Biochemist: A glutamine stands out at this site, on a loop near the target's C terminus, with side chains from all three CDRs of our nanobody gathered around it. The target is a DUF2508 domain-containing protein, or possibly one domain of it, and residues are numbered sequentially along each chain.

Target sequence: MLQTPSKTTRTLLSPRIPRDNEHERYHPELEEELKECLFCLRRNAMMFDLEVDSDLIEQRIYERQALLCRYRYLLARARELGLHTILKKYQPIG

Starting nanobody: EVQLVESGGGLVQAGGSLRLSCVASGISLRTSLLAWYRQPPGNERDWVATIFGDLTLYADSVKGRFTVSRDNAKNTLYLQMNSLEPEDTATYYCWDEFDGIWGQGTLVTVSS

The predicted pose of the binder on its target:
């Protein structure tokens, strides 16, 4: 489930000693890059739907490919880092 | 305002076929990053298939048996499931990743 909340529970006033399954590293910058990439993919798809100029249509096709490459790269980084929470949130595209 | 509603589930014999539908309202499916997921009884939700524009991708377990498609005029996502096996028994969900919206699910039971 890609939208499942994090299973880590914490209070600001009561730090816990993490268990093994709670020791997954927090990588906000990687998740921010994934969200940015998805935002760009959404924008690209919407703009492609509106384009009528053949050169701009071609631009959108290349942009989509570049964004898909970046998305796959970010998921590969998440796999290398063992970020199972992130990998459950974001569907595979390739 | 955004809703996804699945239908078409039911009981089917092994080797049979079903077509699932996911009707969207409040969004256009033409430009969405869409997927089918399934949750077998007592297990986690598993990815089944993705459709994004002309891109389609499938989990290895369903390749050659399942086909995802979209009818933009009806704003409907489909999953054609052929050669069904008991292991395909699950609740099937459609998912729109851009909007973060799940459908409510439709149950598919495959009897041997």
């Amino acid at each position: 489930m890609l939208q499942t909340p994090s299973k880590t529970t914490r209070t600001l006033l009561s730090p816990r000693i993490p268990r093994d399954n709670e020791h997954e590293r927090y990588h906000p910058e990687l998740e921010e890059e994934l969200k940015e990439c998805l935002f760009c993919l959404r924008r690209n798809a919407m703009m492609f739907d509106l384009e009528v100029d053949s050169d701009l249509i071609e631009q959108r096709i290349y942009e989509r490919q570049a964004l898909l490459c970046r998305y796959r790269y970010l998921l590969a980084r998440a796999r290398e880092l063992g970020l199972h929470t992130i990998l459950k949130k974001y569907q595979p595209i390739g | 305002e955004v809703q996804l509603v699945e239908s078409g589930g039911g009981l089917v014999q092994a080797g049979g076929s079903l077509r699932l539908s996911c009707v969207a309202s409040g969004i256009s499916l033409r430009t969405s990053l869409l997927a089918w997921y399934r949750q077998p009884p007592g297990n986690e939700r598993d990815w089944v298939a993705t459709i994004f524009g002309d891109l389609t991708l499938y989990a290895d377990s369903v390749k050659g048996r399942f086909t995802v498609s979209r009818d933009n005029a009806k704003n409907t996502l489909y999953l054609q499931m052929n050669s069904l096996e008991p292991e395909d028994t699950a609740t099937y969900y459609c998912w729109d990743e851009f909007d973060g919206i799940w459908g409510q699910g439709t149950l598919v039971t495959v009897s041997s």

Structural biologist: That is Q91, and the site joins its loop to a helical surface bearing L38, L41, R42, A45, D49 and R64. All the structures and binding effects here are computed, and none has been checked by experiment. Each mutant is compared with the parent sequence, meaning the best design so far.

Biochemist: What does D99R do in the nanobody's CDR3?

Structural biologist: Predicted binding is sharply reduced. D99 forms a salt bridge with target R42, whereas the mutant has no reliable placement on the target. Setting one positive charge against another probably turns attraction into repulsion.

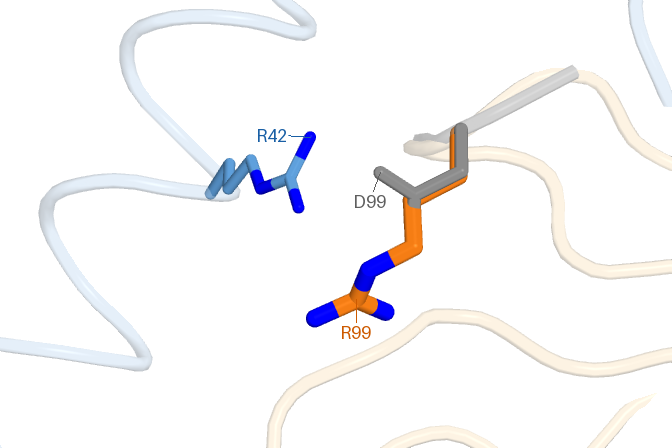
D99R beside target R42, overlaid on the parent's pose, with the old side chain gray, the new one orange and the target blue. These views use one predicted model apiece and draw its polar contacts as dashes; the text follows the consensus of the predictions, so the two can differ.

Biochemist: And a neutral residue, D99S?

Structural biologist: The modelled interface again deteriorates severely, with no dependable pose. Serine would not repel target R42, so losing the salt bridge seems damaging enough by itself.

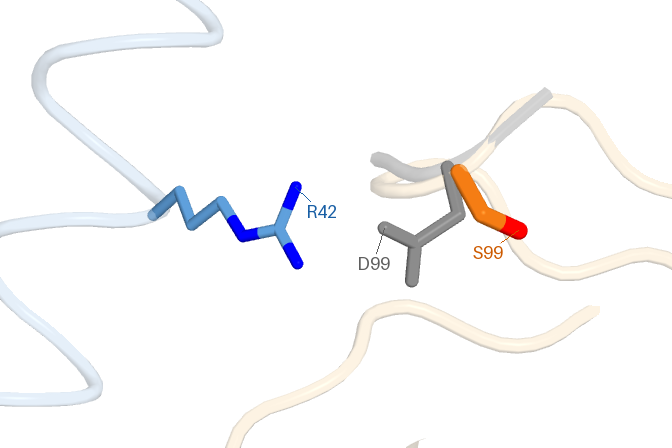
D99S near target R42, overlaid on the parent's pose.

Biochemist: What about D99P?

Structural biologist: Predicted binding is greatly reduced, and the docking is uncertain. Proline may also constrain the loop, but what all three replacements share is the missing negative charge opposite target R42. D99 stays.

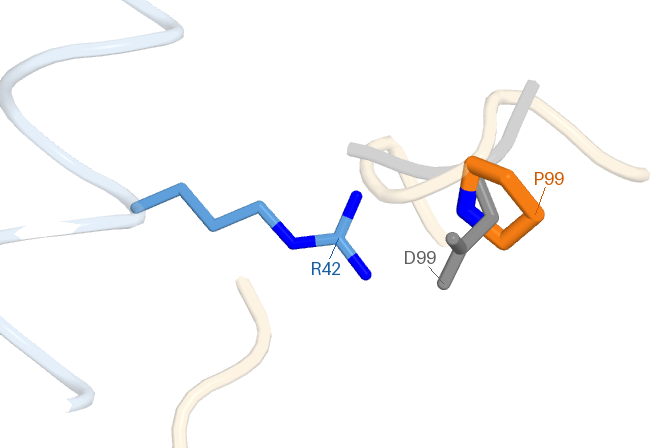
D99P near target R42, overlaid on the parent's pose.

Biochemist: How does L55D fare together with F98T?

Structural biologist: The modelled interface deteriorates badly. In the parent, CDR2's L55 rests on target I93, while CDR3's F98 lies against target L38, L41 and R42. The mutant finds no convincing pose. Both substitutions trade hydrophobic surface for smaller polar groups, and either could be responsible.

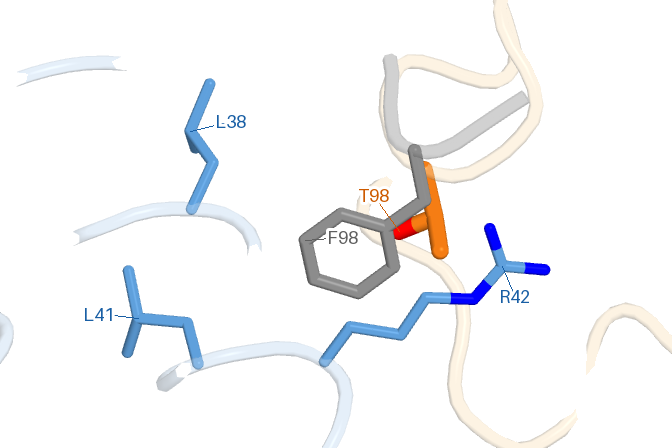
F98T with target L38, L41 and R42, overlaid on the parent's pose.

Biochemist: What happens with L33M and L57E?

Structural biologist: The modelled interface improves, and this becomes the parent sequence. In CDR1, L33 touches target Q91 and I93, whereas M33 spans L38 and I93, perhaps because its flexible chain can reach both helix and loop. In CDR2, position 57 moves from target I93 and G94 to P92 and I93. Nanobody T50 and E97 lose their hydrogen bonds to Q91, but packing grows elsewhere, including L55 against target R64. I can't divide the credit between the substitutions.

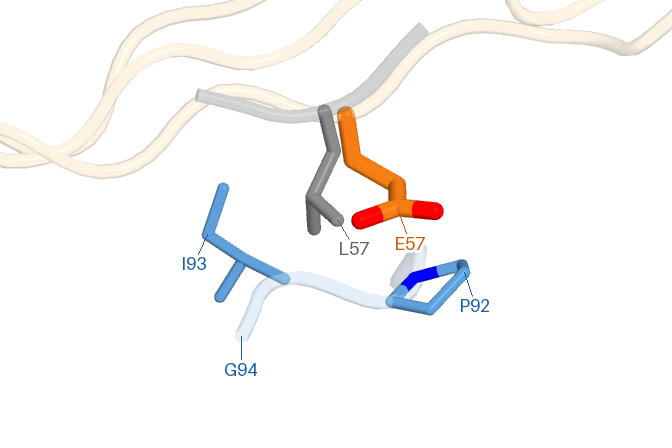
L57E with target P92, I93 and G94.

Biochemist: On that parent, what does L55F give?

Structural biologist: A large reduction in predicted binding. Leucine contacts target R64 and I93, but phenylalanine keeps only I93, and neighbouring D54 loses its salt bridge to R64. The ring may disturb how CDR2 meets that arginine, at a cost that new packing by nanobody T50 and F52 does not repay.

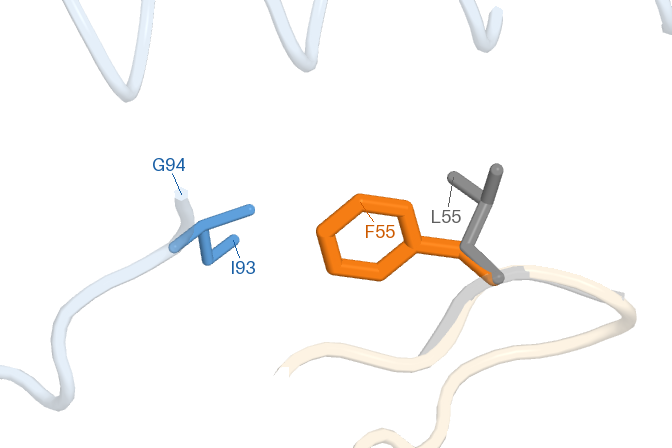
L55F with target I93 and G94, the parent overlaid on the mutant's pose.

Biochemist: And R30N combined with F98Y?

Structural biologist: Predicted binding is reduced. R30's salt bridge to target D49 becomes a neutral hydrogen bond, and nanobody T31 slips off D49 too. Y98 keeps target L38 and R42 but loses L41. A weaker charge pairing and a hydroxyl near a hydrophobic patch are both plausible costs, and this mutant doesn't separate them.

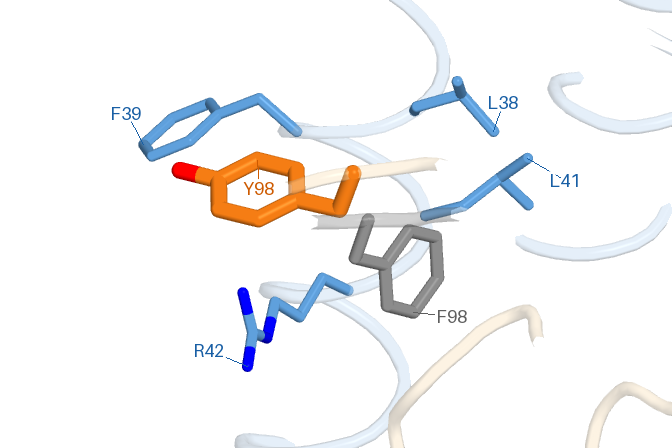
F98Y with target L38, F39, L41 and R42.

Biochemist: How about T50F in CDR2?

Structural biologist: The modelled interface deteriorates. Either side chain contacts target I93, so the ring gains no new partner. Meanwhile nanobody L55 loses target R64 and I93, and W47 loses Q91. Although F52 picks up target L68, I suspect the extra bulk displaces its neighbours.

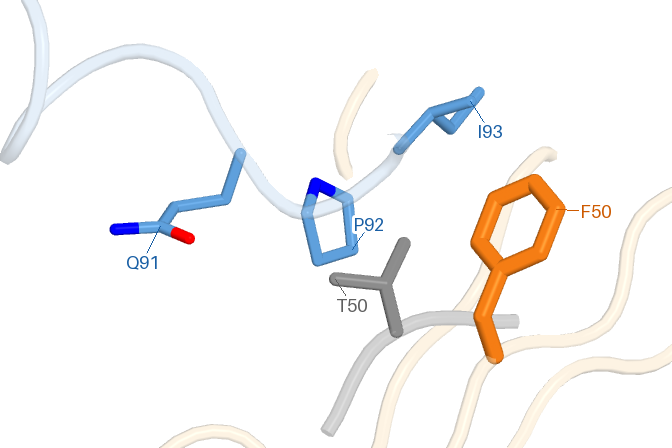
T50F with target Q91, P92 and I93.

Biochemist: What is the effect of G100F in CDR3?

Structural biologist: Predicted binding is improved, and the parent sequence now includes F100. Glycine makes no lasting contact here, while phenylalanine lies against target K89 and Y90. A ring suits both the hydrocarbon stretch of a lysine and the aromatic surface of a tyrosine, so the gain probably comes from covering unused surface.

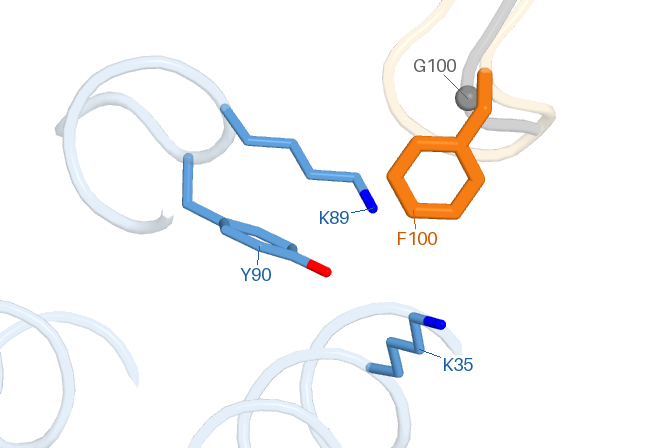
G100F with target K35, K89 and Y90.

Biochemist: And E97G, in the same loop?

Structural biologist: The modelled interface improves, so G97 is carried forward. In the parent, E97 merely leans on target L38, its hydrogen bonds to the target already gone. Glycine only grazes L38 and Q91, but nanobody M33, A35 and T50 now close around Q91, although W47 lets go of it. Removing a charge with no partner likely lets the target loop settle differently.

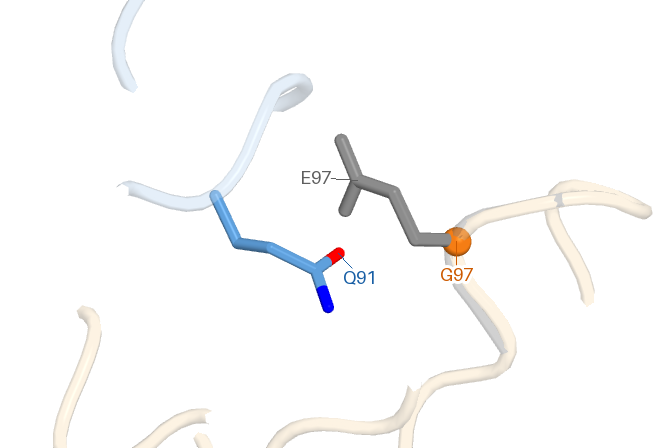
E97G with target Q91, the parent overlaid on the mutant's pose.

Biochemist: What comes of M33Y with L34S?

Structural biologist: Predicted binding is strongly reduced. M33 packs against target L38, Q91 and I93. Tyrosine keeps I93 and hydrogen bonds to the backbone of Q91 and P92, but gives up L38. Position 34 loses its backbone hydrogen bond to Q91, and framework E44 its salt bridge to target K88. L34 probably points into the nanobody's core, so serine could also loosen the fold. Either substitution may be the cause.

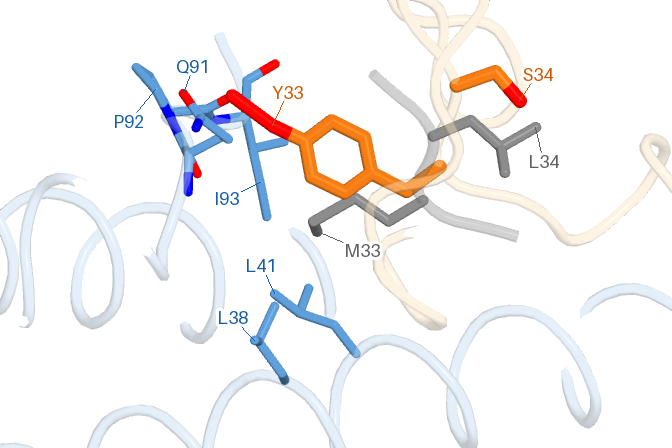
M33Y and L34S with target L38, L41, Q91, P92 and I93.

Biochemist: What about T50D and G97Y together?

Structural biologist: Predicted binding is essentially unchanged, and the parent stands. Position 50 keeps target I93, loses Q91 and moves its hydrogen bond from the backbone of P92 to that of G94. Y97 covers target Q91, P92 and I93 and bonds to P92's backbone, while nanobody M33 and A35 leave Q91. Gains and losses appear to cancel, and position 97 can evidently hold a large residue in this setting.

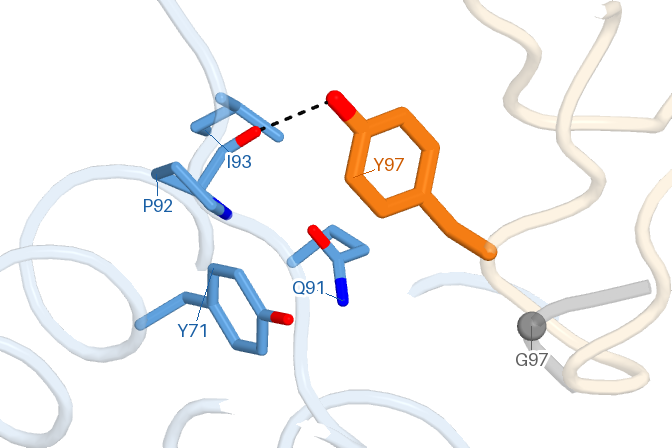
G97Y with target Y71, Q91, P92 and I93.

Biochemist: And L34Q paired with F100L?

Structural biologist: The modelled interface holds about level, so neither is kept. Q34 lacks L34's backbone hydrogen bond to target Q91. F100 by now reaches target L38, K89 and Y90, whereas leucine retains only Y90. However, the pose shifts, bringing framework Y37 onto target P92 and W47 onto I93, which may compensate.

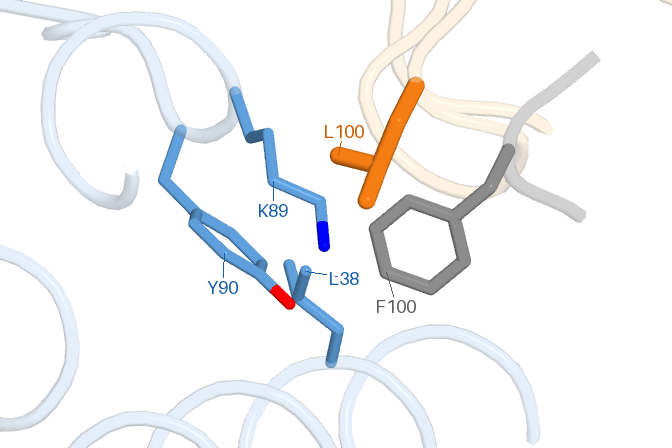
F100L with target L38, K89 and Y90.

Biochemist: M33L and G97E restore two starting residues. What is the result?

Structural biologist: The modelled interface deteriorates steeply. L33 only brushes target L38, losing methionine's hold on Q91 and I93. E97 contacts target L38 and Y90 and hydrogen bonds to Y71, yet nanobody A35, T50 and W95 all lose interactions with the loop at Q91 or P92. This fits the earlier benefit of removing the glutamate, though the leucine's share remains unknown.

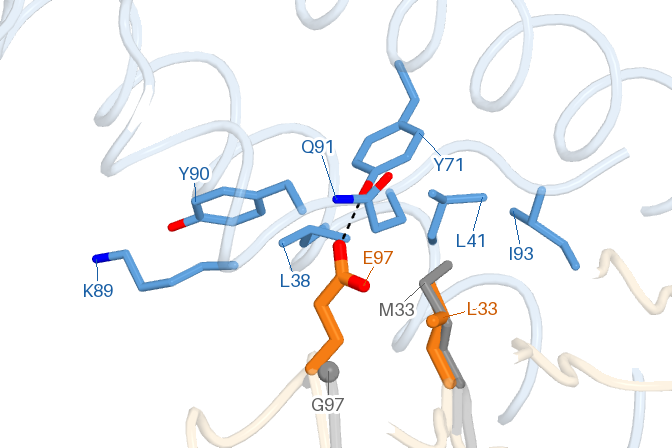
G97E and M33L with target L38, L41, Y71, K89, Y90, Q91 and I93.

Biochemist: What does A35I do?

Structural biologist: It reduces predicted binding by a wide margin. Alanine sits against target Q91, whereas isoleucine meets I93 in a shifted pose. Nanobody M33 loses Q91, W47 trades P92 for I93 and G94, and E44 parts from target K88. The branched side chain may crowd the loop, but similar rearrangements are tolerated in other mutants, so the contacts don't fully explain the drop.

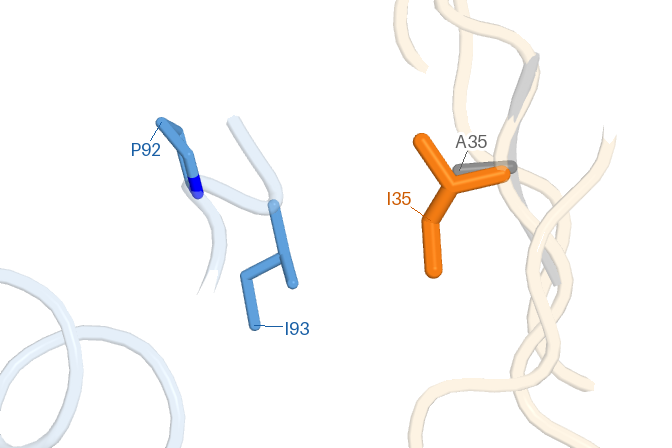
A35I with target P92 and I93, the parent overlaid on the mutant's pose.

Biochemist: How do F52L and G53S fare in CDR2?

Structural biologist: Predicted binding is improved, and both enter the parent sequence. F52 contacts target L41, A45 and R64, while leucine keeps only R64. Serine reaches target F48, where glycine has no stable contact. The pose shifts, with nanobody M33 and A35 leaving Q91 and E44 leaving K88, as framework Y37 bonds to the backbone of target P92 and W47 meets I93. A smaller residue at 52 may let CDR2 approach F48, but neither substitution appears alone.

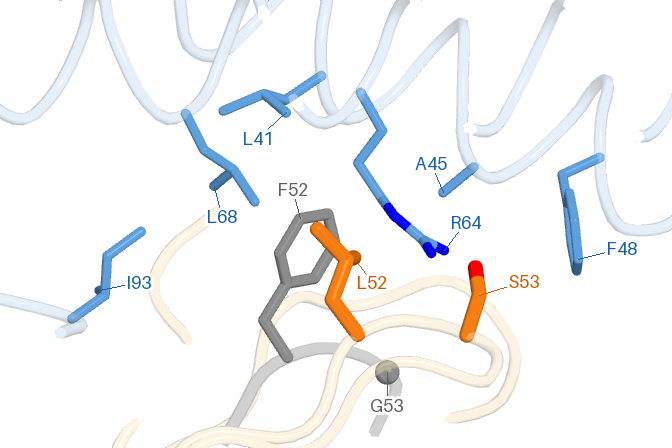
F52L and G53S with target L41, A45, F48, R64, L68 and I93.

Biochemist: Which design comes out best overall?

Structural biologist: That last mutant, which carries L33M, F52L, G53S, L57E, E97G and F100 in place of glycine. Its interface is modelled with confidence, and predicted binding is greatly improved over the start.

Final nanobody: EVQLVESGGGLVQAGGSLRLSCVASGISLRTSMLAWYRQPPGNERDWVATILSDLTEYADSVKGRFTVSRDNAKNTLYLQMNSLEPEDTATYYCWDGFDFIWGQGTLVTVSS

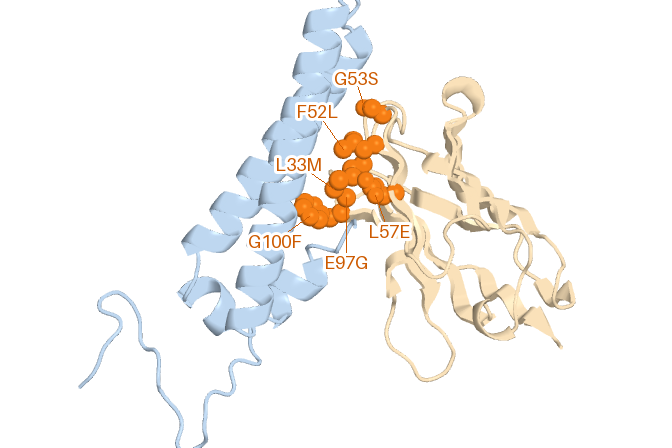
The final complex, with the target pale blue, the nanobody pale orange and side chains that differ from the start as orange spheres.

Biochemist: So what does this target want from a binder?

Structural biologist: On the helices, the predictions favor complementary charges around hydrophobic packing. The clearest case is aspartate at nanobody position 99, facing target R42. R30 pairs with target D49 and D54 with R64, though neither is changed alone. F98 covers target L38 and L41, F100 extends the packing to K89 and Y90, and L52 and S53 together suit R64 and F48.

The target loop from Q91 to G94 is held by nanobody Y37, W47, W95 and W102, with M33 on I93 and T50 bonding to the backbone. Here the predictions favor leaving room, with alanine at 35, threonine at 50 and glycine over glutamate at 97. They argue against isoleucine at 35, phenylalanine at 50 or 55, and above all giving up the negative charge at 99.